Tuning a minibinder for an HxlR-family regulator

The target is an HxlR-family transcriptional regulator from Pseudomonadota. Its binding site spans helices, strands and loops, mixing nonpolar side chains with small hydroxyl groups and positive charges.

Target sequence: MSDIPTKKTDFKAMPTYAFCPVITALEVIGERWVILILRDLLRNPTRRFQDLQDSLKGCAPSTLSTRLKALEAHGLIERRLYEQHPPRLEYLLTVKGRAVGPVVASLRDWGLQLQAEDPDSQSPV

The starting design is a helical minibinder of 93 residues: MSKLQKLAKENVYYAENMDDMYNIVEYFDSLIEDDEDFVLFLAYLAAEWKKKVGDKYKEYYKFARDFLKENGLEGYLGYFKEKFEEAVKELEN

Here is the predicted structure of the unmutated complex.
């Protein structure tokens, strides 16, 4: 039988990996755009789909839709229907979702550190 | 007209722009549990949107196809196209 990893993680097939909390976190936030969506929702009480599209330059609408669906399934965001005909939705963080704040802050701080240490980021062009 | 066709017609009637179309898909994705029915609904939305906005429907059509690919429903792309074309013919008669 092949040991080829599944799409989710290589570690899911082993008991030790099932208990690693970093792997648990990566299953939630490891897809592209997810952290940036969470950052945007931390900065703004609610967002419509278009607001997120405008904030996430280069994120295709289908990708944004898929990420929002996954975040909702993880209980990190919720949707609020504010118009029914047609349905119109706002997105906001749940209490569980707001707990990601320190993770986002740490990523930003580390990113700033990396930028300050990169000689090419200070090179003339 | 089936329940899914009626639902698509009613929602597209009120839709004014692509943001409304995205919201319709987001909302009913959570409510239509059967994958085949959901794909059929997306096709009916495309046909009704084409009737409403003409060639501008293609932005929705691309979104729907990309959504299917990204959500493990790529096997339904042929079905989506077939049902869209059928629905367009029914609406254009």
């Amino acid at each position: 039988m092949s040991d080829i990893p599944t799409k989710k993680t290589d570690f899911k097939a082993m008991p030790t990996y099932a208990f690693c909390p970093v792997i648990t976190a990566l299953e939630v936030i490891g897809e592209r755009w997810v952290i940036l969506i969470l950052r945007d929702l931390l900065r703004n009480p609610t967002r419509r789909f278009q607001d997120l599209q405008d904030s996430l330059k280069g994120c295709a609408p289908s990708t944004l839709s898929t990420r929002l669906k996954a975040l909702e399934a993880h209980g990190l965001i919720e949707r609020r229907l504010y118009e029914q005909h047609p349905p119109r939705l706002e997105y906001l963080l749940t209490v569980k979702g707001r707990a990601v704040g320190p993770v986002v802050a740490s990523l930003r701080d580390w990113g700033l550190q990396l930028q300050a240490e990169d000689p090419d980021s200070q090179s003339p062009v | 007209m089936s329940k899914l066709q009626k639902l698509a017609k009613e929602n597209v009637y009120y839709a004014e722009n692509m943001d409304d179309m995205y919201n319709i898909v987001e909302y009913f994705d959570s409510l239509i549990e059967d994958d085949e029915d959901f794909v059929l609904f997306l096709a009916y939305l495309a046909a009704e949107w084409k009737k409403k906005v003409g060639d501008k429907y293609k932005e929705y059509y691309k979104f729907a196809r990309d959504f299917l690919k990204e959500n493990g429903l790529e096997g339904y792309l042929g079905y989506f196209k077939e049902k869209f074309e059928e629905a367009v013919k029914e609406l254009e008669n």

All structures and binding outcomes here come from computation, not from experiment. Each step makes one mutation in the current lead, meaning the best binder so far, and is judged against it. A mutation is carried forward only if it improves predicted binding.

Step 1. Problem: What happens when Y27D replaces a tyrosine in binder helix 2 with aspartate? Solution: Predicted binding is sharply reduced. Tyr27 rests against the target's Leu81 and Pro87, whereas the variant cannot be placed reliably on the target. A short, charged side chain is probably a poor substitute for a broad ring on this nonpolar patch.

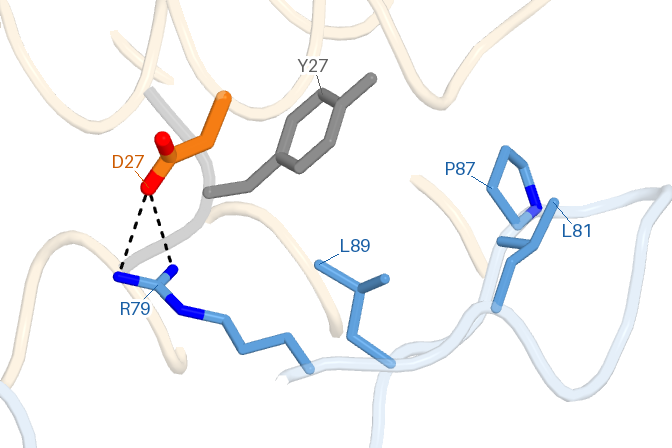
Y27D near target Arg79, Leu81, Pro87 and Leu89, with the old side chain gray, the new one orange and target residues blue. In every panel, a dashed line is a polar contact in that particular model; the text goes by what most predictions agree on, which may be fewer bonds.

Step 2. Problem: How does the binder respond to N23D, which turns an amide in helix 2 into an acid? Solution: Predicted binding is reduced. Like Asn23, Asp23 touches target Arg88 and Leu89 and hydrogen bonds to the Leu89 backbone. It even adds a salt bridge to target Arg48, so the contacts do not explain the decline.

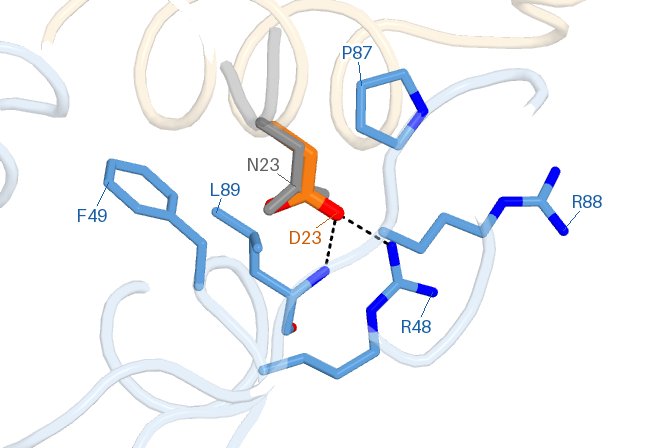
N23D among target Arg48, Arg88 and Leu89.

Step 3. Problem: What does F63I, a swap from ring to branched chain in helix 4, do? Solution: It reduces predicted binding. Phe63 lies against target Pro61 and Ser62, and with isoleucine the binding arrangement becomes uncertain. Both side chains are hydrophobic, which suggests that shape and reach matter here.

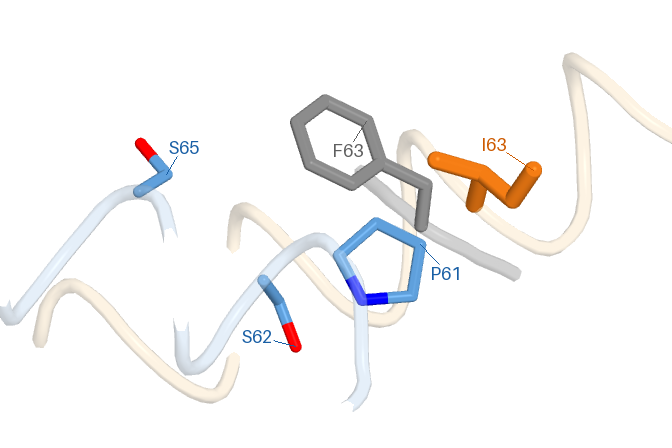
F63I beside target Pro61, Ser62 and Ser65.

Step 4. Problem: How does Y22E, putting glutamate into helix 2, fare? Solution: Predicted binding is greatly reduced. Tyr22 covers the target's Phe49 and Pro61, and the variant yields no dependable complex. Those two nonpolar rings probably offer a carboxylate little in return for the water it would shed.

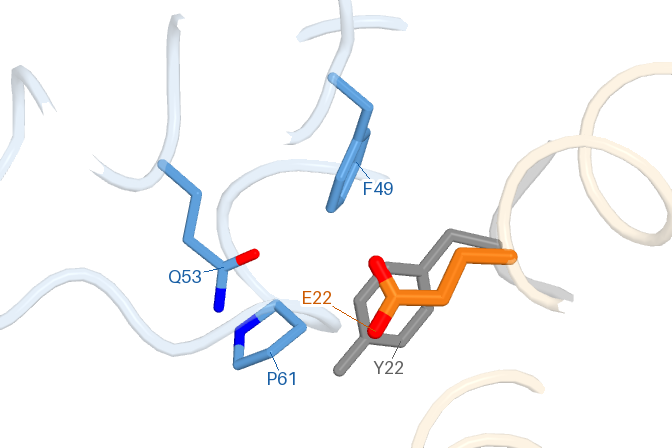
Y22E with target Phe49, Gln53 and Pro61.

Step 5. Problem: What follows when N23Y gives position 23 an aromatic ring? Solution: The result is a large reduction in predicted binding. Asn23 sits close enough to hydrogen bond with the backbone of target Leu89, so tyrosine may be too bulky. Without a reliable placement for the variant, crowding remains an inference.

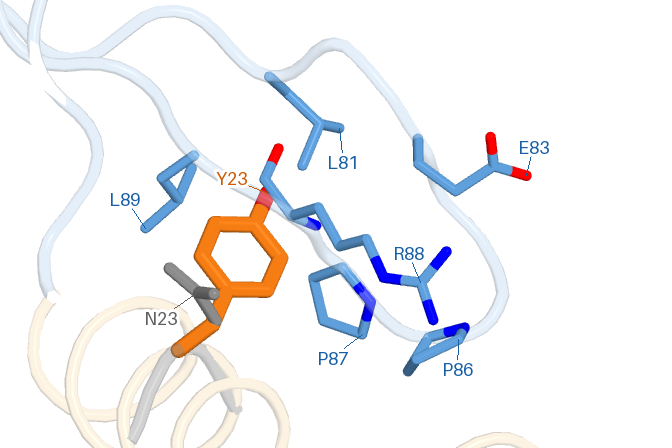
N23Y laid onto the earlier design's pose, near target Leu81, Pro87, Arg88 and Leu89.

Step 6. Problem: What does a positive charge at position 22, through Y22K, do? Solution: Predicted binding is again greatly reduced. The tyrosine that met target Phe49 and Pro61 is gone, and no convincing pose emerges. Since both charges fare badly, the likely issue is the exchange of a ring for a charged group on a nonpolar surface.

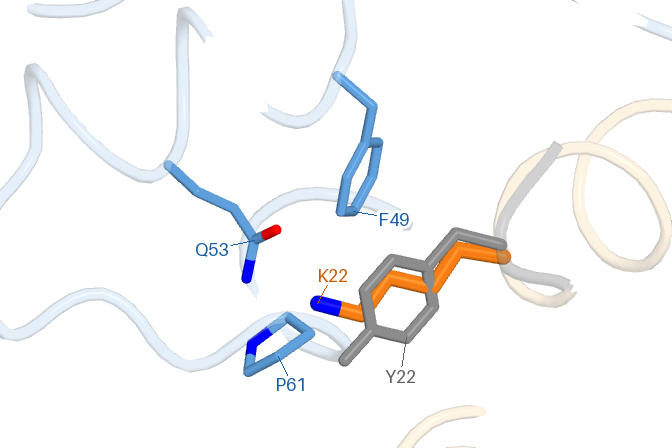
Y22K laid onto the earlier design's pose, with target Phe49, Gln53 and Pro61.

Step 7. Problem: What if D20L makes an acidic position in helix 2 hydrophobic? Solution: This reduces predicted binding. Asp20 touches target Pro86 and forms a salt bridge with target Arg88. Leucine touches both but cannot pair with the charge, and binder Asn23 loses its Arg88 contact and its hydrogen bond to target Leu89. The aspartate may help organize this corner of the interface.

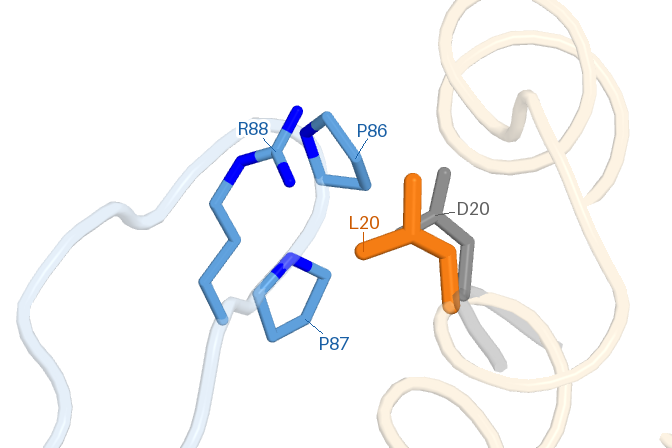
D20L next to target Pro86, Pro87 and Arg88.

Step 8. Problem: How does E16K, a charge reversal in a binder loop, turn out? Solution: Predicted binding is essentially unchanged, so Glu16 stays. Its salt bridge with target Arg88 gives way to two positive charges near each other. A loop may accommodate this easily, and Asp20 looks like the binder's more important partner for that arginine.

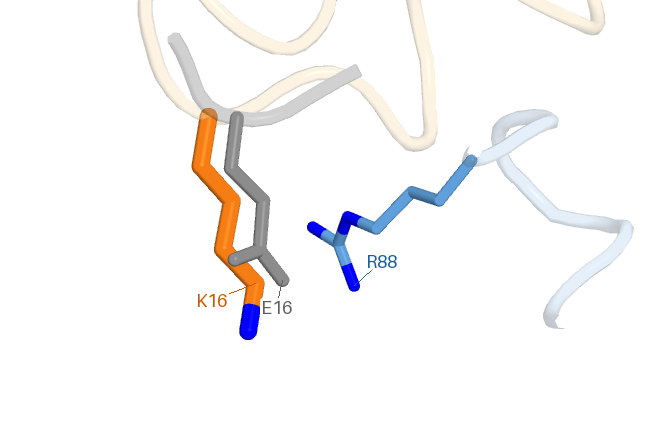
E16K near target Arg88.

Step 9. Problem: What comes of Y22M, which offers a flexible, nonpolar side chain? Solution: Predicted binding is reduced, though less than with glutamate or lysine. The pose is too uncertain to say whether methionine inherits the contacts with target Phe49 and Pro61. Nonpolar character seems to supply only part of what the ring provides.

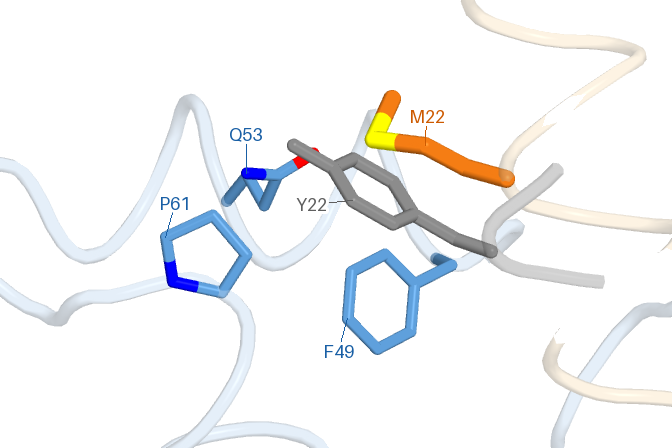
Y22M alongside target Phe49, Gln53 and Pro61.

Step 10. Problem: What is the effect of F28Y, adding a hydroxyl to a ring in helix 2? Solution: It leaves predicted binding about the same and is not kept. Either ring only grazes target Pro87, which fits a peripheral role. Elsewhere, binder Tyr22 gains a contact with target Gln53, while binder Glu16 loses its salt bridge to target Arg88.

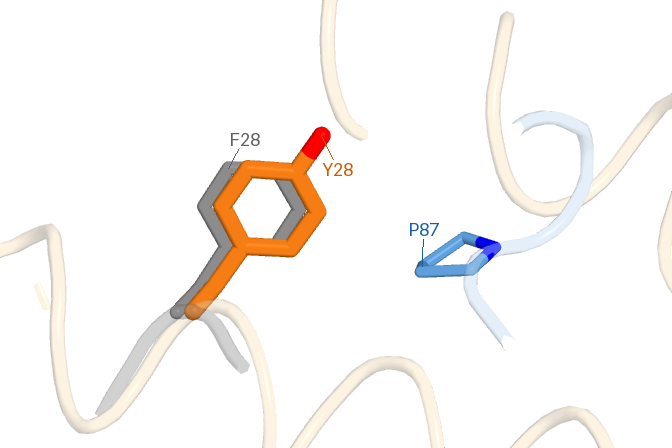
F28Y by target Pro87.

Step 11. Problem: How does F63T, placing a small polar residue in helix 4, perform? Solution: Predicted binding is reduced. Phe63 reaches both Pro61 and Ser62 on the target, but threonine reaches only Pro61, and the binder's Glu16 salt bridge also drops out. Together with isoleucine, this suggests that short, branched side chains cover too little of the surface.

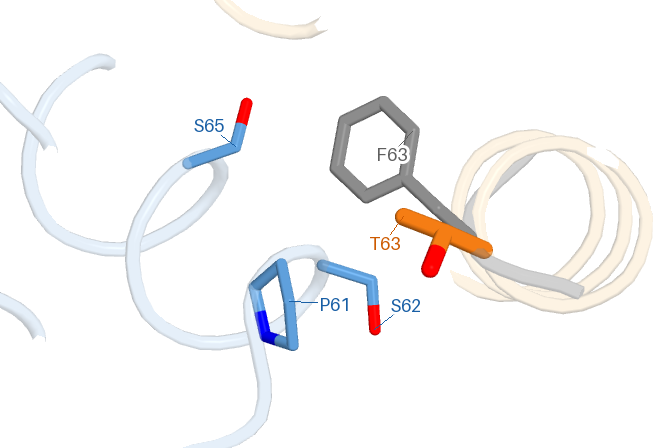
F63T with target Pro61, Ser62 and Ser65.

Step 12. Problem: What happens when D29S exchanges an acid in helix 2 for serine? Solution: Predicted binding barely moves, and the starting design remains the current lead. The salt bridge to target Lys69 dwindles to a glancing contact, and binder Glu16 loses its own. Meanwhile, binder Glu26 gains contact with target Phe49 and a hydrogen bond to target Tyr91. Either these gains compensate or the bridges contribute little.

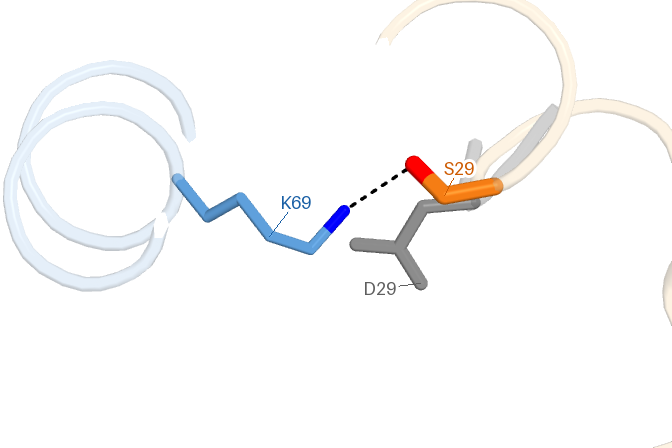
D29S near target Lys69.

Step 13. Problem: What does D19E, lengthening an acid in helix 2 by one carbon, do? Solution: Predicted binding is greatly improved, and this variant becomes the current lead. Asp19 simply leans on target Gln50. Glu19 keeps that contact, hydrogen bonds to the Gln50 backbone and forms a salt bridge with target Arg48. The extra reach apparently outweighs the loss of the hydrogen bond from binder Asn23 to target Leu89.

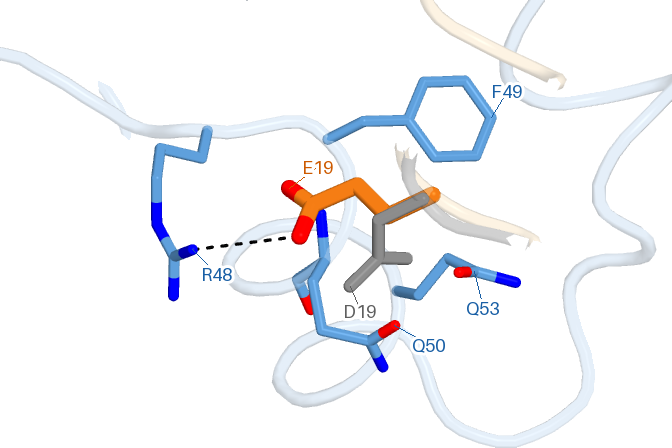
D19E among target Arg48, Phe49, Gln50 and Gln53.

Step 14. Problem: With Glu19 in place, how does D66T in helix 4 fare? Solution: It sharply reduces predicted binding. Asp66 hardly meets target Ser62, while threonine presses against it. Binder Glu70, one turn along, loses its packing and hydrogen bond with Ser62, as well as its bond to the backbone of target Thr63. The new contact seems to displace more valuable ones.

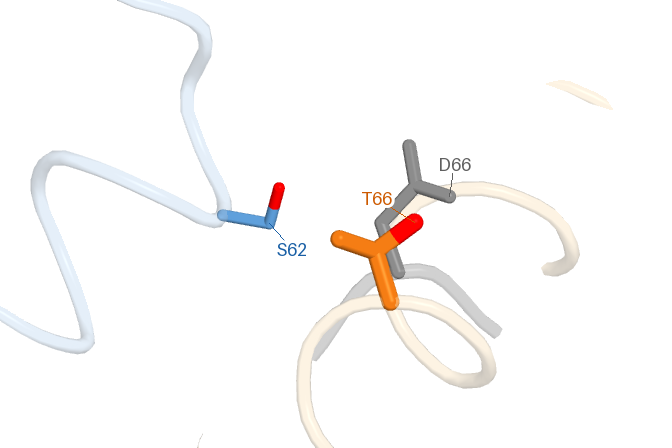
D66T beside target Ser62.

Step 15. Problem: What if N11I puts a hydrophobic residue into helix 1? Solution: Predicted binding is effectively unchanged, so Asn11 stays. Asparagine only brushes target Pro86 and Pro87, whereas isoleucine settles against Pro87. Binder Glu19 and Glu26 gain contacts with target Phe49, as does binder Asn23 with target Leu89, but binder Glu70 loses a hydrogen bond to target Thr63. Added contacts need not bring a net gain.

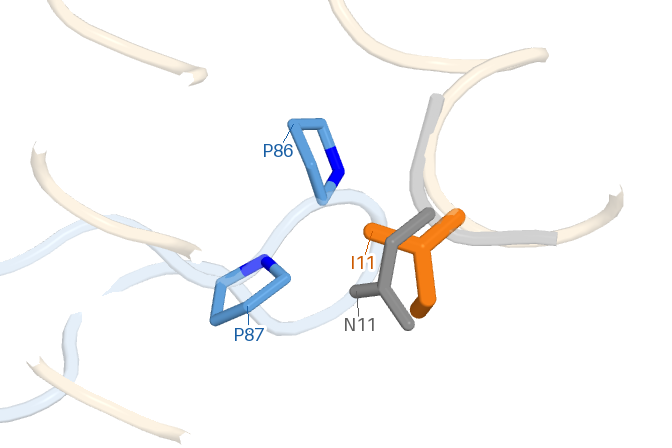
N11I near target Pro86 and Pro87.

Step 16. Problem: How does Y22R, with its flat, positively charged tip, turn out? Solution: Predicted binding is strongly reduced. With arginine replacing the ring that covered target Phe49 and Pro61, the binder has no trustworthy placement. As with glutamate and lysine, charge appears ill suited to this patch.

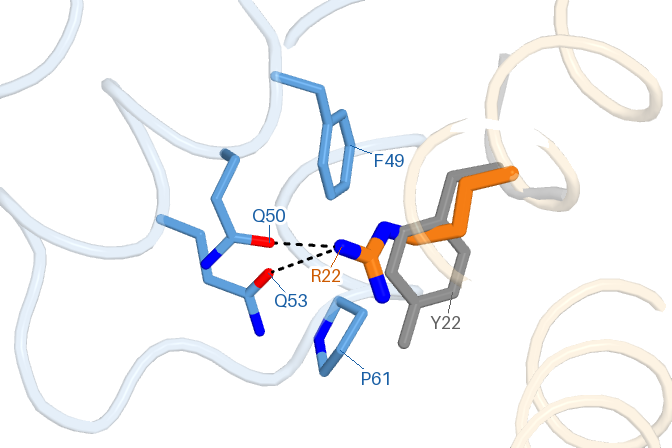
Y22R with target Phe49, Gln50, Gln53 and Pro61.

Step 17. Problem: What is the effect of F63Y, adding a hydroxyl to the ring at position 63? Solution: Predicted binding is improved, and Tyr63 joins Glu19 in the current lead. Tyrosine preserves the packing against target Pro61, Ser62 and Ser65 and adds a hydrogen bond to Ser65. Binder Glu19, Asn23 and Glu26 gain the same contacts as in step 15, which brought no net benefit, so the new bond to Ser65 is the likelier cause.

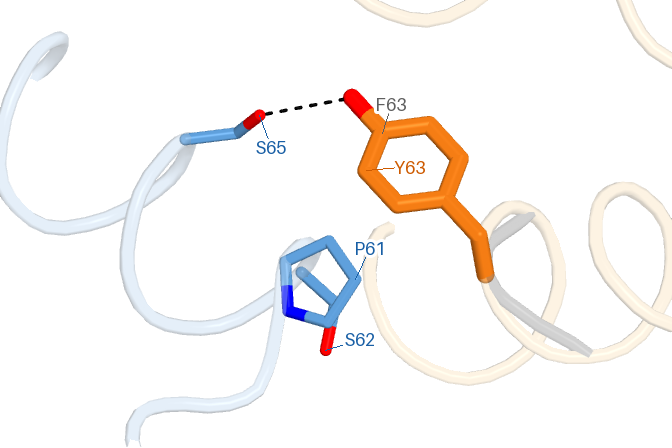
F63Y alongside target Pro61, Ser62 and Ser65.

Step 18. Problem: What follows when Y27P places proline in helix 2? Solution: There is a large reduction in predicted binding. In the current lead, Tyr27 spans target Leu81, Pro87 and Leu89, while proline only skims target Arg79 and Leu89. Binder Ile24 also loses target Pro86, and binder Glu26 loses target Phe49 and Tyr91. Besides removing the aromatic ring, proline may distort the helix, since it lacks a backbone amide hydrogen.

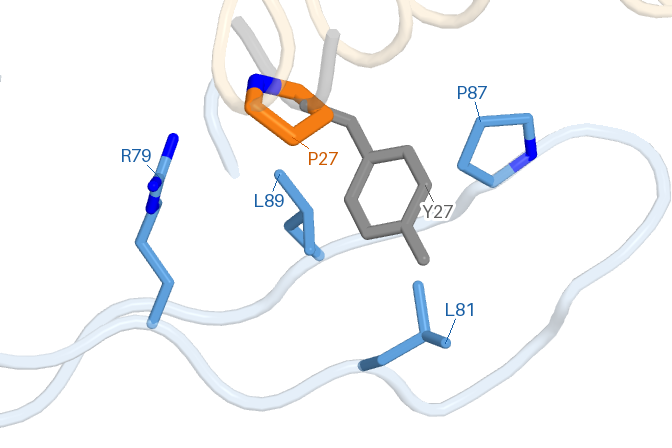
Y27P among target Arg79, Leu81, Pro87 and Leu89.

Step 19. Problem: What does E26M, trading an acid in helix 2 for methionine, do? Solution: It improves predicted binding and is kept. Glu26 touches target Phe49 and Ser65 and hydrogen bonds to target Ser65 and Tyr91. Met26 retains only the Ser65 packing and the bond from its own backbone to target Arg79. The contacts do not explain the gain, though methionine may avoid the cost of partly burying a charge.

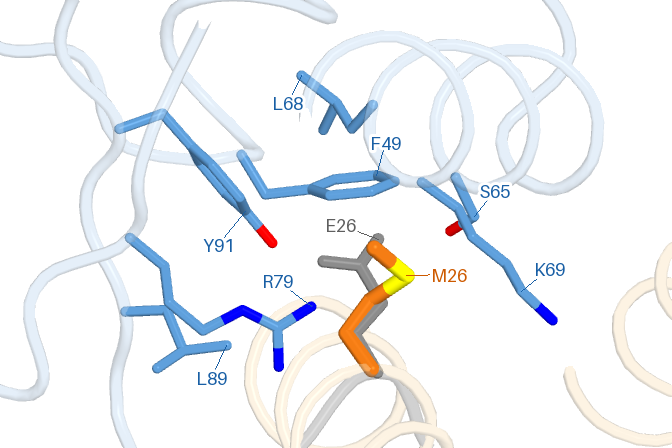
E26M near target Phe49, Ser65, Arg79 and Tyr91.

The best design of the series carries D19E, F63Y and E26M. Its interface is modelled with confidence, and its predicted binding is greatly improved over the start.

Final sequence: MSKLQKLAKENVYYAENMEDMYNIVMYFDSLIEDDEDFVLFLAYLAAEWKKKVGDKYKEYYKYARDFLKENGLEGYLGYFKEKFEEAVKELEN

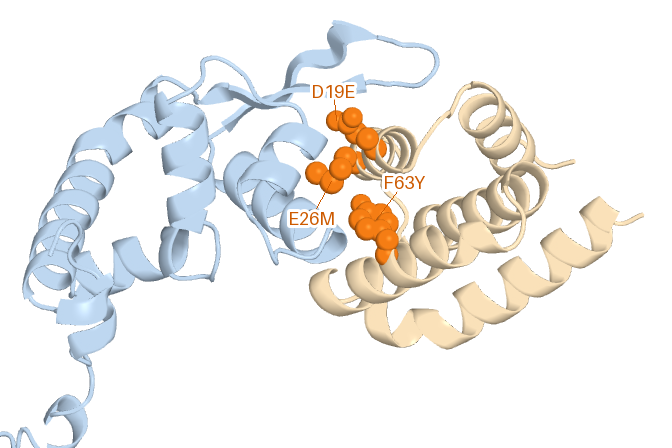
The whole final complex, with the target pale blue, the binder pale orange and the side chains changed by D19E, E26M and F63Y as orange spheres.

The predictions favor an interface carried mainly by binder helices 2 and 4, with aromatic rings at key positions. Tyr22 covers target Phe49 and Pro61, and Tyr27 covers target Leu81, Pro87 and Leu89. Position 63 does best with tyrosine, which both packs against the target helix and hydrogen bonds to its Ser65.

Around those rings, the favored binder has a glutamate at 19 long enough to reach target Arg48, an aspartate at 20 paired with target Arg88, and a small, neutral asparagine at 23. Methionine is preferred to glutamate at 26. Aspartate at 66 leaves binder Glu70 free to bond with target Ser62 and Thr63. Binder positions 11, 16, 28 and 29 each tolerate the one substitution tried.

The predictions argue against charge or methionine at 22, aspartate or proline at 27, short branched residues at 63, an acid or bulky ring at 23, leucine at 20 and threonine at 66. Above all, they favor aromatic cover for the target's nonpolar patches, with acids placed within reach of its Arg48 and Arg88.